# A nanobody against a Bacteroidota thioesterase domain

The target is a thioesterase domain-containing protein from Bacteroidota, possibly one domain of a longer chain.

Target sequence: MNIEELNNFCKDTLIGHLDIEFLEYGPDFVLARMPVDSKKIQPMGILHGGASLALAETVASVGSYFLVDPEKYAVMGMQVSGNHINPVTGGTVYARAELLHKGTMTHIWDVRIETEDKKPAALIRVTMAVVEKEKLRNK

The site takes in the N-terminus, a strand and loop from Glu24 to Phe29, a helix end and loop from Tyr65 to Pro70, nearby Tyr73, and Lys102 to Thr104.

Starting nanobody: EVQLVESGGGQVETGGSLRLSCQASGSTDDITVMAWFRQRPGKEREFVATIRVGDDSTTYGSSVKGRFTISRDNAKSTVYLQMNSLKPEDTAVYYCYAADNDDDSWGQGTQVTVSS

Folding the sequences together gives this model.
């Protein structure tokens, strides 16, 4: 799945609803962007912290998905914890997930969210669970 | 526990082509991802291309997209990098990378030199 296919795969989901666009991925990173428009603003006029956490979990999930055999394993978010650094009132934010730890059943990602001019918006840690698909199908 | 050996590096003129190979040995059955990175003179190591073993999903760094192709031979546990339309900026040590669920491994690197 290349970048264009990945973006098409995500378009009719929460990811597409937030207008998240993947730009590049490799074996230890994912880069994406999200416009800060009225769908992402909280009532005081700044980027909603929850939108930032959704973006962070999204890029970490994609990173973990491409690290596993998708026929044998599923990935799902286990923990998302973040610090919101500078308020963002518009424009576009960029998220870069970098792999910190790859364990047998967990991946830990460090996600930095920045404005277009590289001002830090959030620093987020995501833990992804790696689960065997056969175990998910057991009743 | 996975060993990686690169080959196919060398000197080539601008506009030329090279094909790098990387053979994995050892505990190769659980490899999920193979990739190529490079380190240009005076620069940090940078991503070139990756391939996921299960479905051969591929992605490329922006500086090589359209010119380089990653592929693999599952029977030989080998990944390839076909490098076309080479430029002097492609001069670097090219490193093979492989990962399984537990660990990752790096090759020793192979030098590619593109002359004007």
């Amino acid at each position: 799945m290349n970048i264009e296919e990945l973006n098409n795969f995500c378009k009719d989901t929460l990811i597409g609803h937030l207008d998240i666009e993947f730009l590049e991925y490799g074996p230890d990173f994912v880069l994406a962007r999200m416009p800060v428009d009225s769908k992402k603003i909280q009532p005081m006029g700044i980027l909603h912290g929850g939108a930032s956490l959704a973006l962070a979990e999204t890029v970490a999930s994609v990173g973990s998905y491409f690290l596993v055999d998708p026929e044998k394993y599923a990935v799902m978010g286990m923990q998302v914890s973040g610090n919101h650094i500078n308020p963002v009132t518009g424009g576009t934010v960029y998220a870069r997930a970098e792999l910190l730890h790859k364990g047998t059943m967990t991946h830990i990602w460090d996600v930095r969210i920045e404005t277009e001019d590289k001002k830090p918006a959030a620093l987020i840690r995501v833990t992804m669970a790696v689960v065997e698909k056969e175990k998910l199908r057991n009743k | 526990e996975v060993q990686l050996v690169e080959s196919g590096g060398g000197q080539v003129e601008t506009g030329g082509s090279l094909r790098l190979s990387c053979q994995a040995s050892g505990s190769t059955d659980d490899i999920t991802v193979m990739a190529w990175f490079r380190q240009r003179p005076g620069k940090e190591r940078e991503f070139v291309a990756t391939i996921r073993v299960g479905d051969d999903s591929t992605t490329y760094g922006s500086s090589v997209k359209g010119r380089f192709t990653i592929s693999r031979d599952n029977a030989k546990s080998t990944v390839y990098l076909q490098m076309n339309s080479l430029k002097p900026e492609d001069t670097a040590v090219y490193y093979c990378y492989a990962a399984d669920n537990d660990d990752d491994s790096w090759g020793q690197g192979t030098q590619v030199t593109v002359s004007s």

Numbering is sequential along each chain, rather than by an antibody scheme. All structures and binding outcomes here are computational estimates, and none has been measured. Each trial mutates the nanobody and is compared with the parent sequence, the best design so far. Contact partners are always target residues.

## CDR1 and the neighboring loops

Trial 1. Val33 in CDR1 rests against target Leu67, and Tyr97 in CDR3 against Pro27. What does V33A/Y97N do?

Prediction: Computed binding goes down sharply, and no reliable pose emerges. Both mutations remove hydrophobic surface, a plausible cause, but their effects cannot be separated.

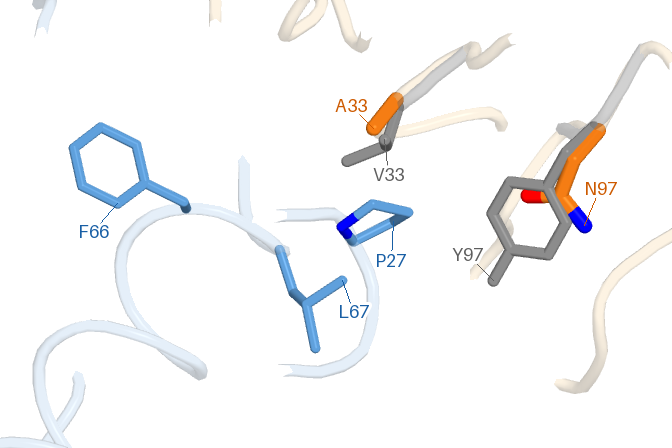
V33A/Y97N overlaid on the parent pose near Pro27, Phe66 and Leu67, with old side chains gray, new ones orange and target residues blue. Each close-up shows one of several predicted models, with close polar atoms joined by dashes; only those that persist from model to model count as bonds in the text.

Trial 2. How does V33W alone fare beside target Leu67?

Prediction: It is strongly disfavored by the calculation, leaving the binding pose uncertain. The indole ring is probably too large for the space valine occupies.

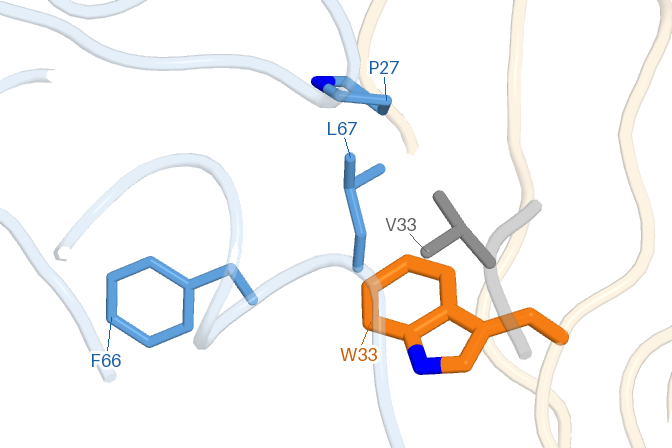
V33W beside target Pro27, Phe66 and Leu67.

Trial 3. Thr58 in CDR2 grazes target Met1, Asn2 and Tyr25, while Asn101 in CDR3 skims Tyr73, Thr104 and their neighbors. What follows from T58S/N101Q?

Prediction: Predicted affinity is much higher, and this becomes the parent sequence. Ser58 stays peripheral, but Gln101 lies against Tyr73 and hydrogen-bonds to it and to the Thr104 backbone. Its extra methylene likely brings the amide within reach, though neither mutation is tested alone. Nanobody Phe47 and Thr50 also gain contact with Tyr25, and Ser57 with Phe66.

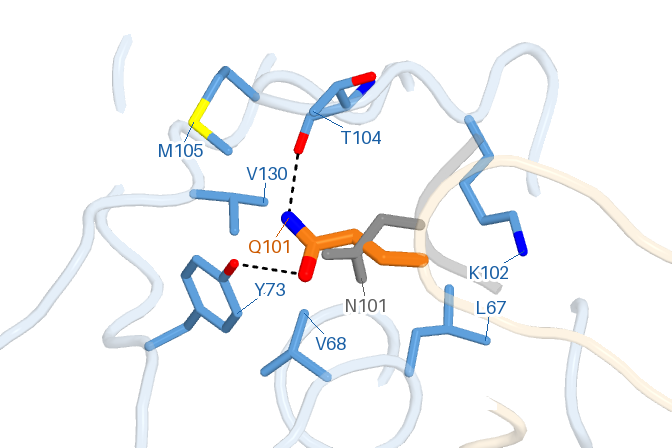
N101Q among target Tyr73, Lys102 and Thr104.

Trial 4. Val33 now only brushes target Pro27, Phe66 and Leu67, and Gln101 links Tyr73 to Thr104. What about V33I/Q101D?

Prediction: The pair is expected to hurt badly, and yields no dependable pose. Aspartate is shorter than glutamine and lacks its hydrogen-bond donor, while isoleucine may crowd position 33. Either could be responsible.

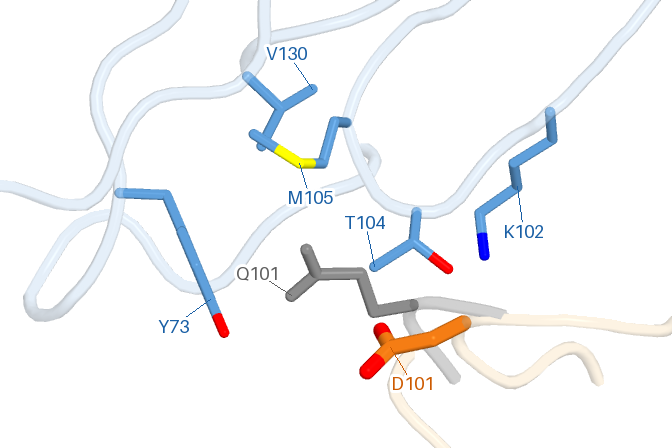
Q101D near target Tyr73, Lys102 and Thr104.

## Around target Tyr25 and Lys102

Trial 5. In CDR2, Ser58 lightly touches target Met1, Asn2 and Tyr25, and Thr59 sits against Tyr25. How does S58D/T59V compare?

Prediction: Predicted affinity is far lower. Val59 still meets Tyr25, and Asp58 only grazes Asn2. Nanobody Thr32 gains contact with Asp69, but Thr50 loses Tyr25, Ser57 loses Phe66, and Asp103 loses its backbone bond to Lys102. The added charge or missing hydroxyls may shift the whole fit.

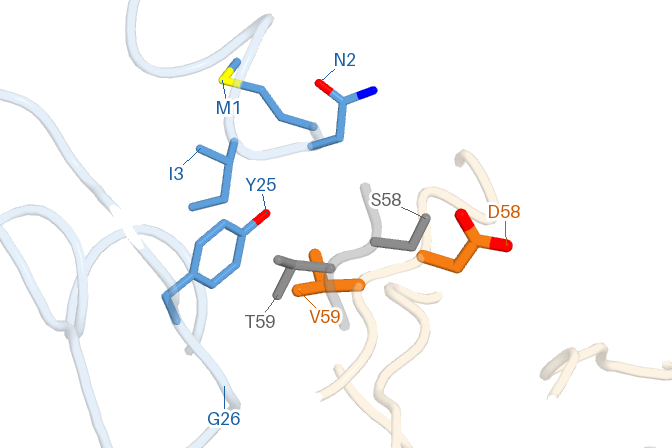
S58D/T59V near target Met1, Asn2 and Tyr25.

Trial 6. In CDR3, Ala99 scarcely reaches target Lys102, to which Asp100 hydrogen-bonds through its backbone. What is the effect of A99S/D100T?

Prediction: Computed binding goes up, and both mutations are carried forward. Ser99 adds a hydrogen bond to Lys102, while Thr100 keeps the backbone bond. Nanobody Thr59 gains a bond to the Tyr25 backbone, and Asp102 settles against Gly103 and Thr104. A small hydroxyl plausibly suits the lysine, although the credit belongs to the pair.

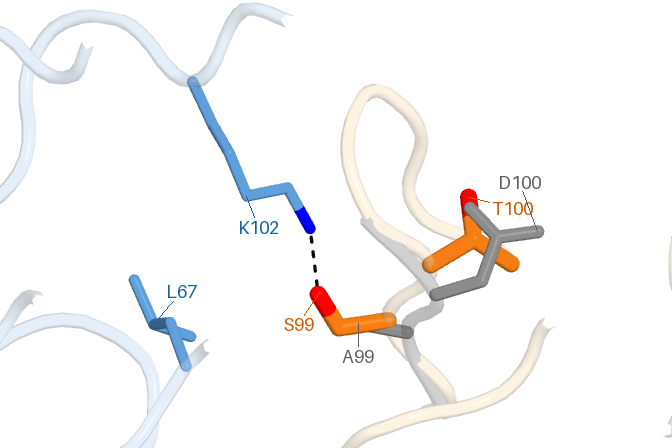
A99S/D100T beside target Leu67 and Lys102.

Trial 7. Ser58 remains at the fringe of the target's N-terminus, and Tyr97 contacts Pro27. Where does S58Y/Y97L lead?

Prediction: Predicted affinity is lower. Tyr58 reaches Asn2, Leu97 retains contact with Pro27, and nanobody Phe37 picks up Asp28. These contacts do not explain the decline, though an aromatic ring may suit proline better than leucine does.

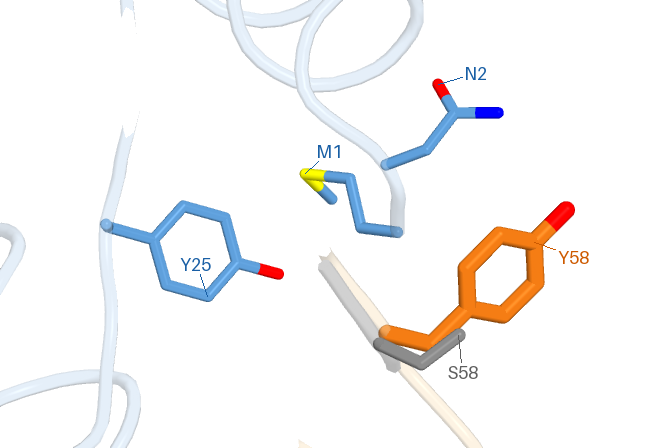
S58Y near target Met1, Asn2 and Tyr25.

Trial 8. Ser57 in CDR2 touches target Met1 and Phe66 and hydrogen-bonds to the Met1 backbone. Asp104 in CDR3 forms a salt bridge with Lys102. What happens with S57M/D104W?

Prediction: Computed binding goes down steeply. The new side chains touch the same partners, but without the hydrogen bond or salt bridge. Nanobody Thr50 loses Gly26, and Arg52 and Thr59 lose bonds to the Val68 and Tyr25 backbones. Nonpolar bulk seems a poor replacement for polar pairing here.

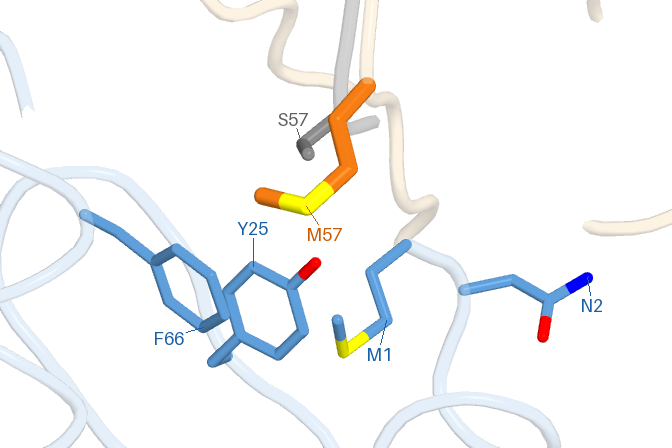
S57M beside target Met1, Tyr25 and Phe66.

## The Tyr65–Pro70 stretch and its surroundings

Trial 9. Arg52 in CDR2 hydrogen-bonds to the backbones of target Tyr65 and Val68 and lies along Tyr65, Phe66 and Pro70. What does R52S do?

Prediction: This single mutation is expected to hurt greatly, and the nanobody cannot be placed with confidence. Serine probably lacks the reach and multiple donors that let arginine engage carbonyls at the helix end.

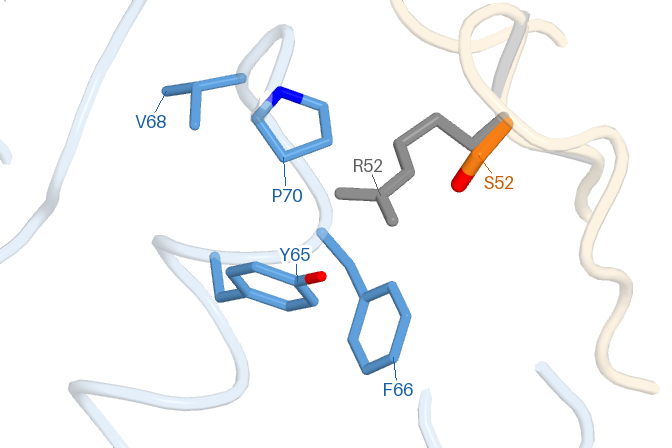
R52S overlaid on the parent pose near target Tyr65, Phe66, Val68 and Pro70.

Trial 10. Gly54 in CDR2 has no consistent target contact. How does G54S fare?

Prediction: The calculation favors it, so it joins the parent sequence. Ser54 now touches Asp69. A small polar side chain likely fills a gap beside this acidic residue and may also steady the loop.

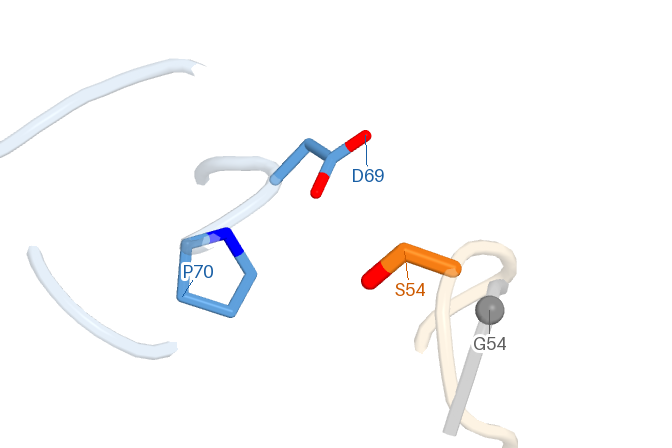
G54S next to target Asp69 and Pro70.

Trial 11. Ser99 hydrogen-bonds to target Lys102. What changes with S99H?

Prediction: Computed binding goes down. His99 keeps a bond to Lys102, adds one to the Pro27 backbone, and presses against Pro27, Leu67 and Lys102. However, nanobody Gln101 trades its Tyr73 hydrogen bond for a backbone bond to Lys102. The ring may displace CDR3, costing more than its extra contacts return.

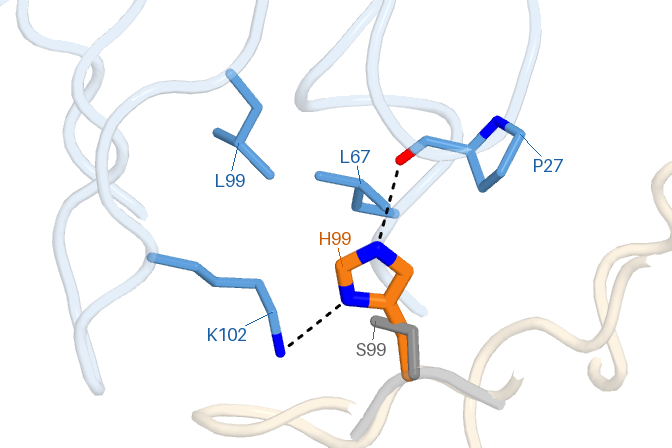
S99H among target Pro27, Leu67 and Lys102.

Trial 12. Arg52 holds the target's Tyr65–Pro70 stretch, while Thr59 touches Asn2 and Tyr25 and bonds to the Tyr25 backbone. What comes of R52G/T59L?

Prediction: Predicted affinity is much lower, with no trustworthy pose. Given trial 9, losing arginine could suffice, so the effect of Leu59 is unknown.

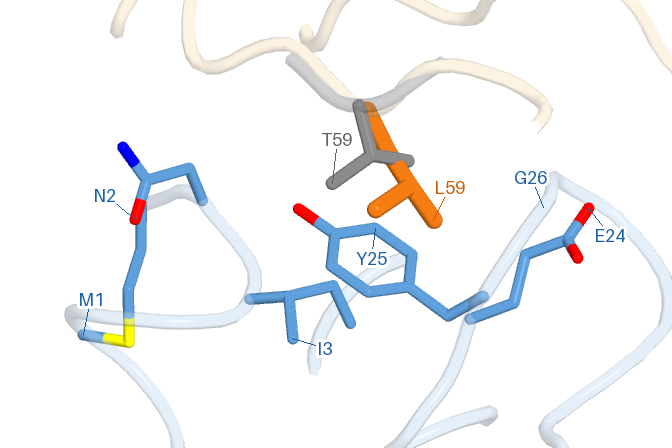
T59L overlaid on the parent pose near target Asn2, Glu24 and Tyr25.

## The Pro27 face and flanking loops

Trial 13. Thr50 in CDR2 lies across target Tyr25, Gly26 and Pro27, and Asp104 pairs with Lys102. How does T50H/D104L compare?

Prediction: The calculation strongly disfavors it. His50 keeps the same partners, but Leu104 has no lasting contact. Nanobody Ser99 and Gln101 lose their bonds to Lys102 and Tyr73, and Thr59 loses Asn2. New bonds from the Gln101 backbone to Lys102 and from Asp102 to Thr104 apparently cannot compensate. As in trial 8, the lost salt bridge is a suspect, but is not isolated.

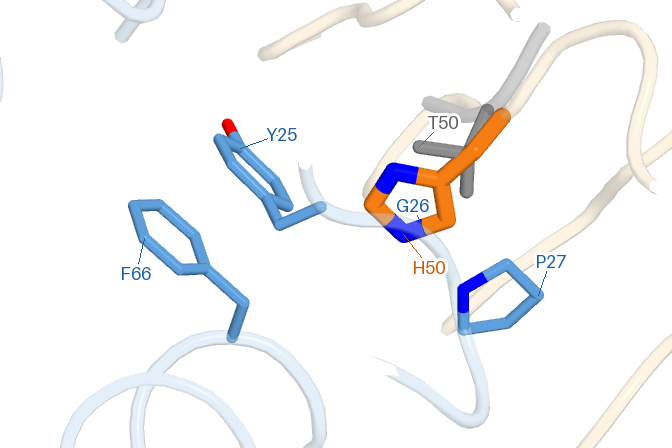
T50H against target Tyr25, Gly26 and Pro27.

Trial 14. Arg52 bonds to the target's Tyr65 and Val68 backbones, and Ser54 touches Asp69. What about R52Y/S54A?

Prediction: Computed binding goes down a long way, and the pose is unresolved. Tyrosine offers size but probably cannot reproduce arginine's hydrogen bonds. Losing the Ser54 hydroxyl may contribute.

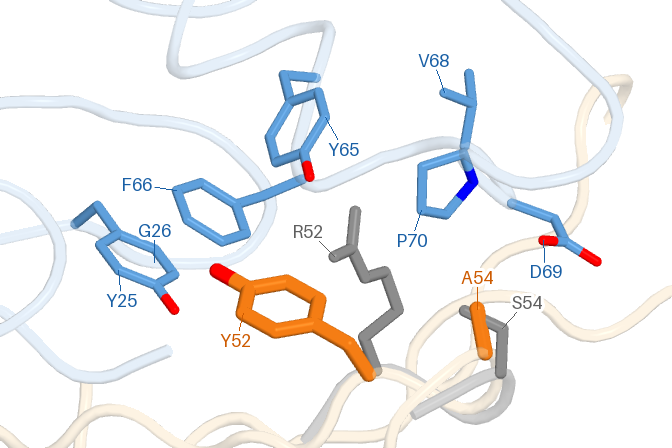
R52Y/S54A overlaid on the parent pose near target Tyr65, Val68, Asp69 and Pro70.

Trial 15. Ala35 in CDR1 touches target Pro27, and Asp102 in CDR3 rests on Gly103 and Thr104. What is the effect of A35P/D102H?

Prediction: The pair is expected to hurt severely, and no convincing pose is found. Proline may distort the nanobody's strand, or histidine may fit the target loop poorly.

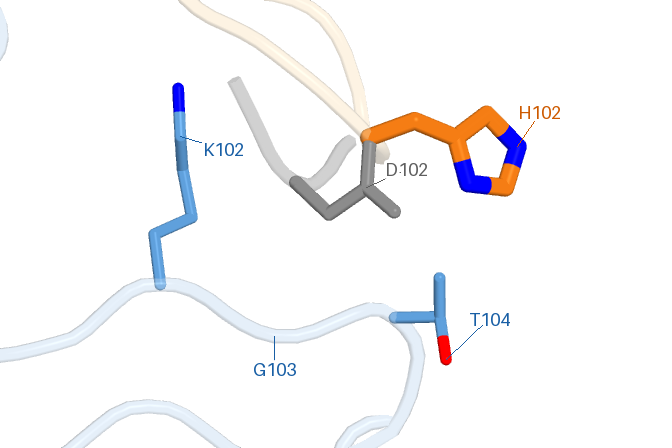
D102H overlaid on the parent pose near target Lys102, Gly103 and Thr104.

## What the target asks of a binder

The best design comes from trial 10 and carries G54S/T58S/A99S/D100T/N101Q. Its modelled interface is confident, and its predicted affinity is far higher than the starting nanobody's.

Final sequence: EVQLVESGGGQVETGGSLRLSCQASGSTDDITVMAWFRQRPGKEREFVATIRVSDDSSTYGSSVKGRFTISRDNAKSTVYLQMNSLKPEDTAVYYCYASTQDDDSWGQGTQVTVSS

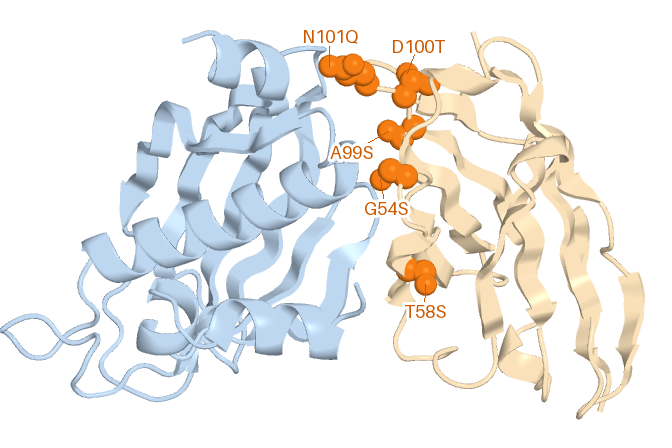
The final complex, with the target pale blue, the nanobody pale orange and the changed side chains as orange spheres.

The predictions favor a largely nonpolar center, with nanobody Ala35, Phe37, Phe47, Thr50 and Tyr97 around target Pro27, and a compact Val33 against Leu67. In CDR2, they favor arginine at 52 for the Tyr65 and Val68 backbones, serine at 54 beside Asp69, and small hydroxyl residues at 57 and 59 for Met1 and Tyr25.

In CDR3, the favored design surrounds target Lys102 with Ser99, the backbones of Thr100 and Asp103, and an acidic Asp104, while Gln101 spans Tyr73 and Thr104. Apart from positions 33, 52, 54 and 99, these preferences rest on paired mutations or modelled contacts alone.

The calculation argues against replacing Arg52, placing tryptophan at 33 or histidine at 99, and, less certainly, exchanging polar partners for hydrophobic bulk. Extra contacts alone do not ensure higher predicted affinity.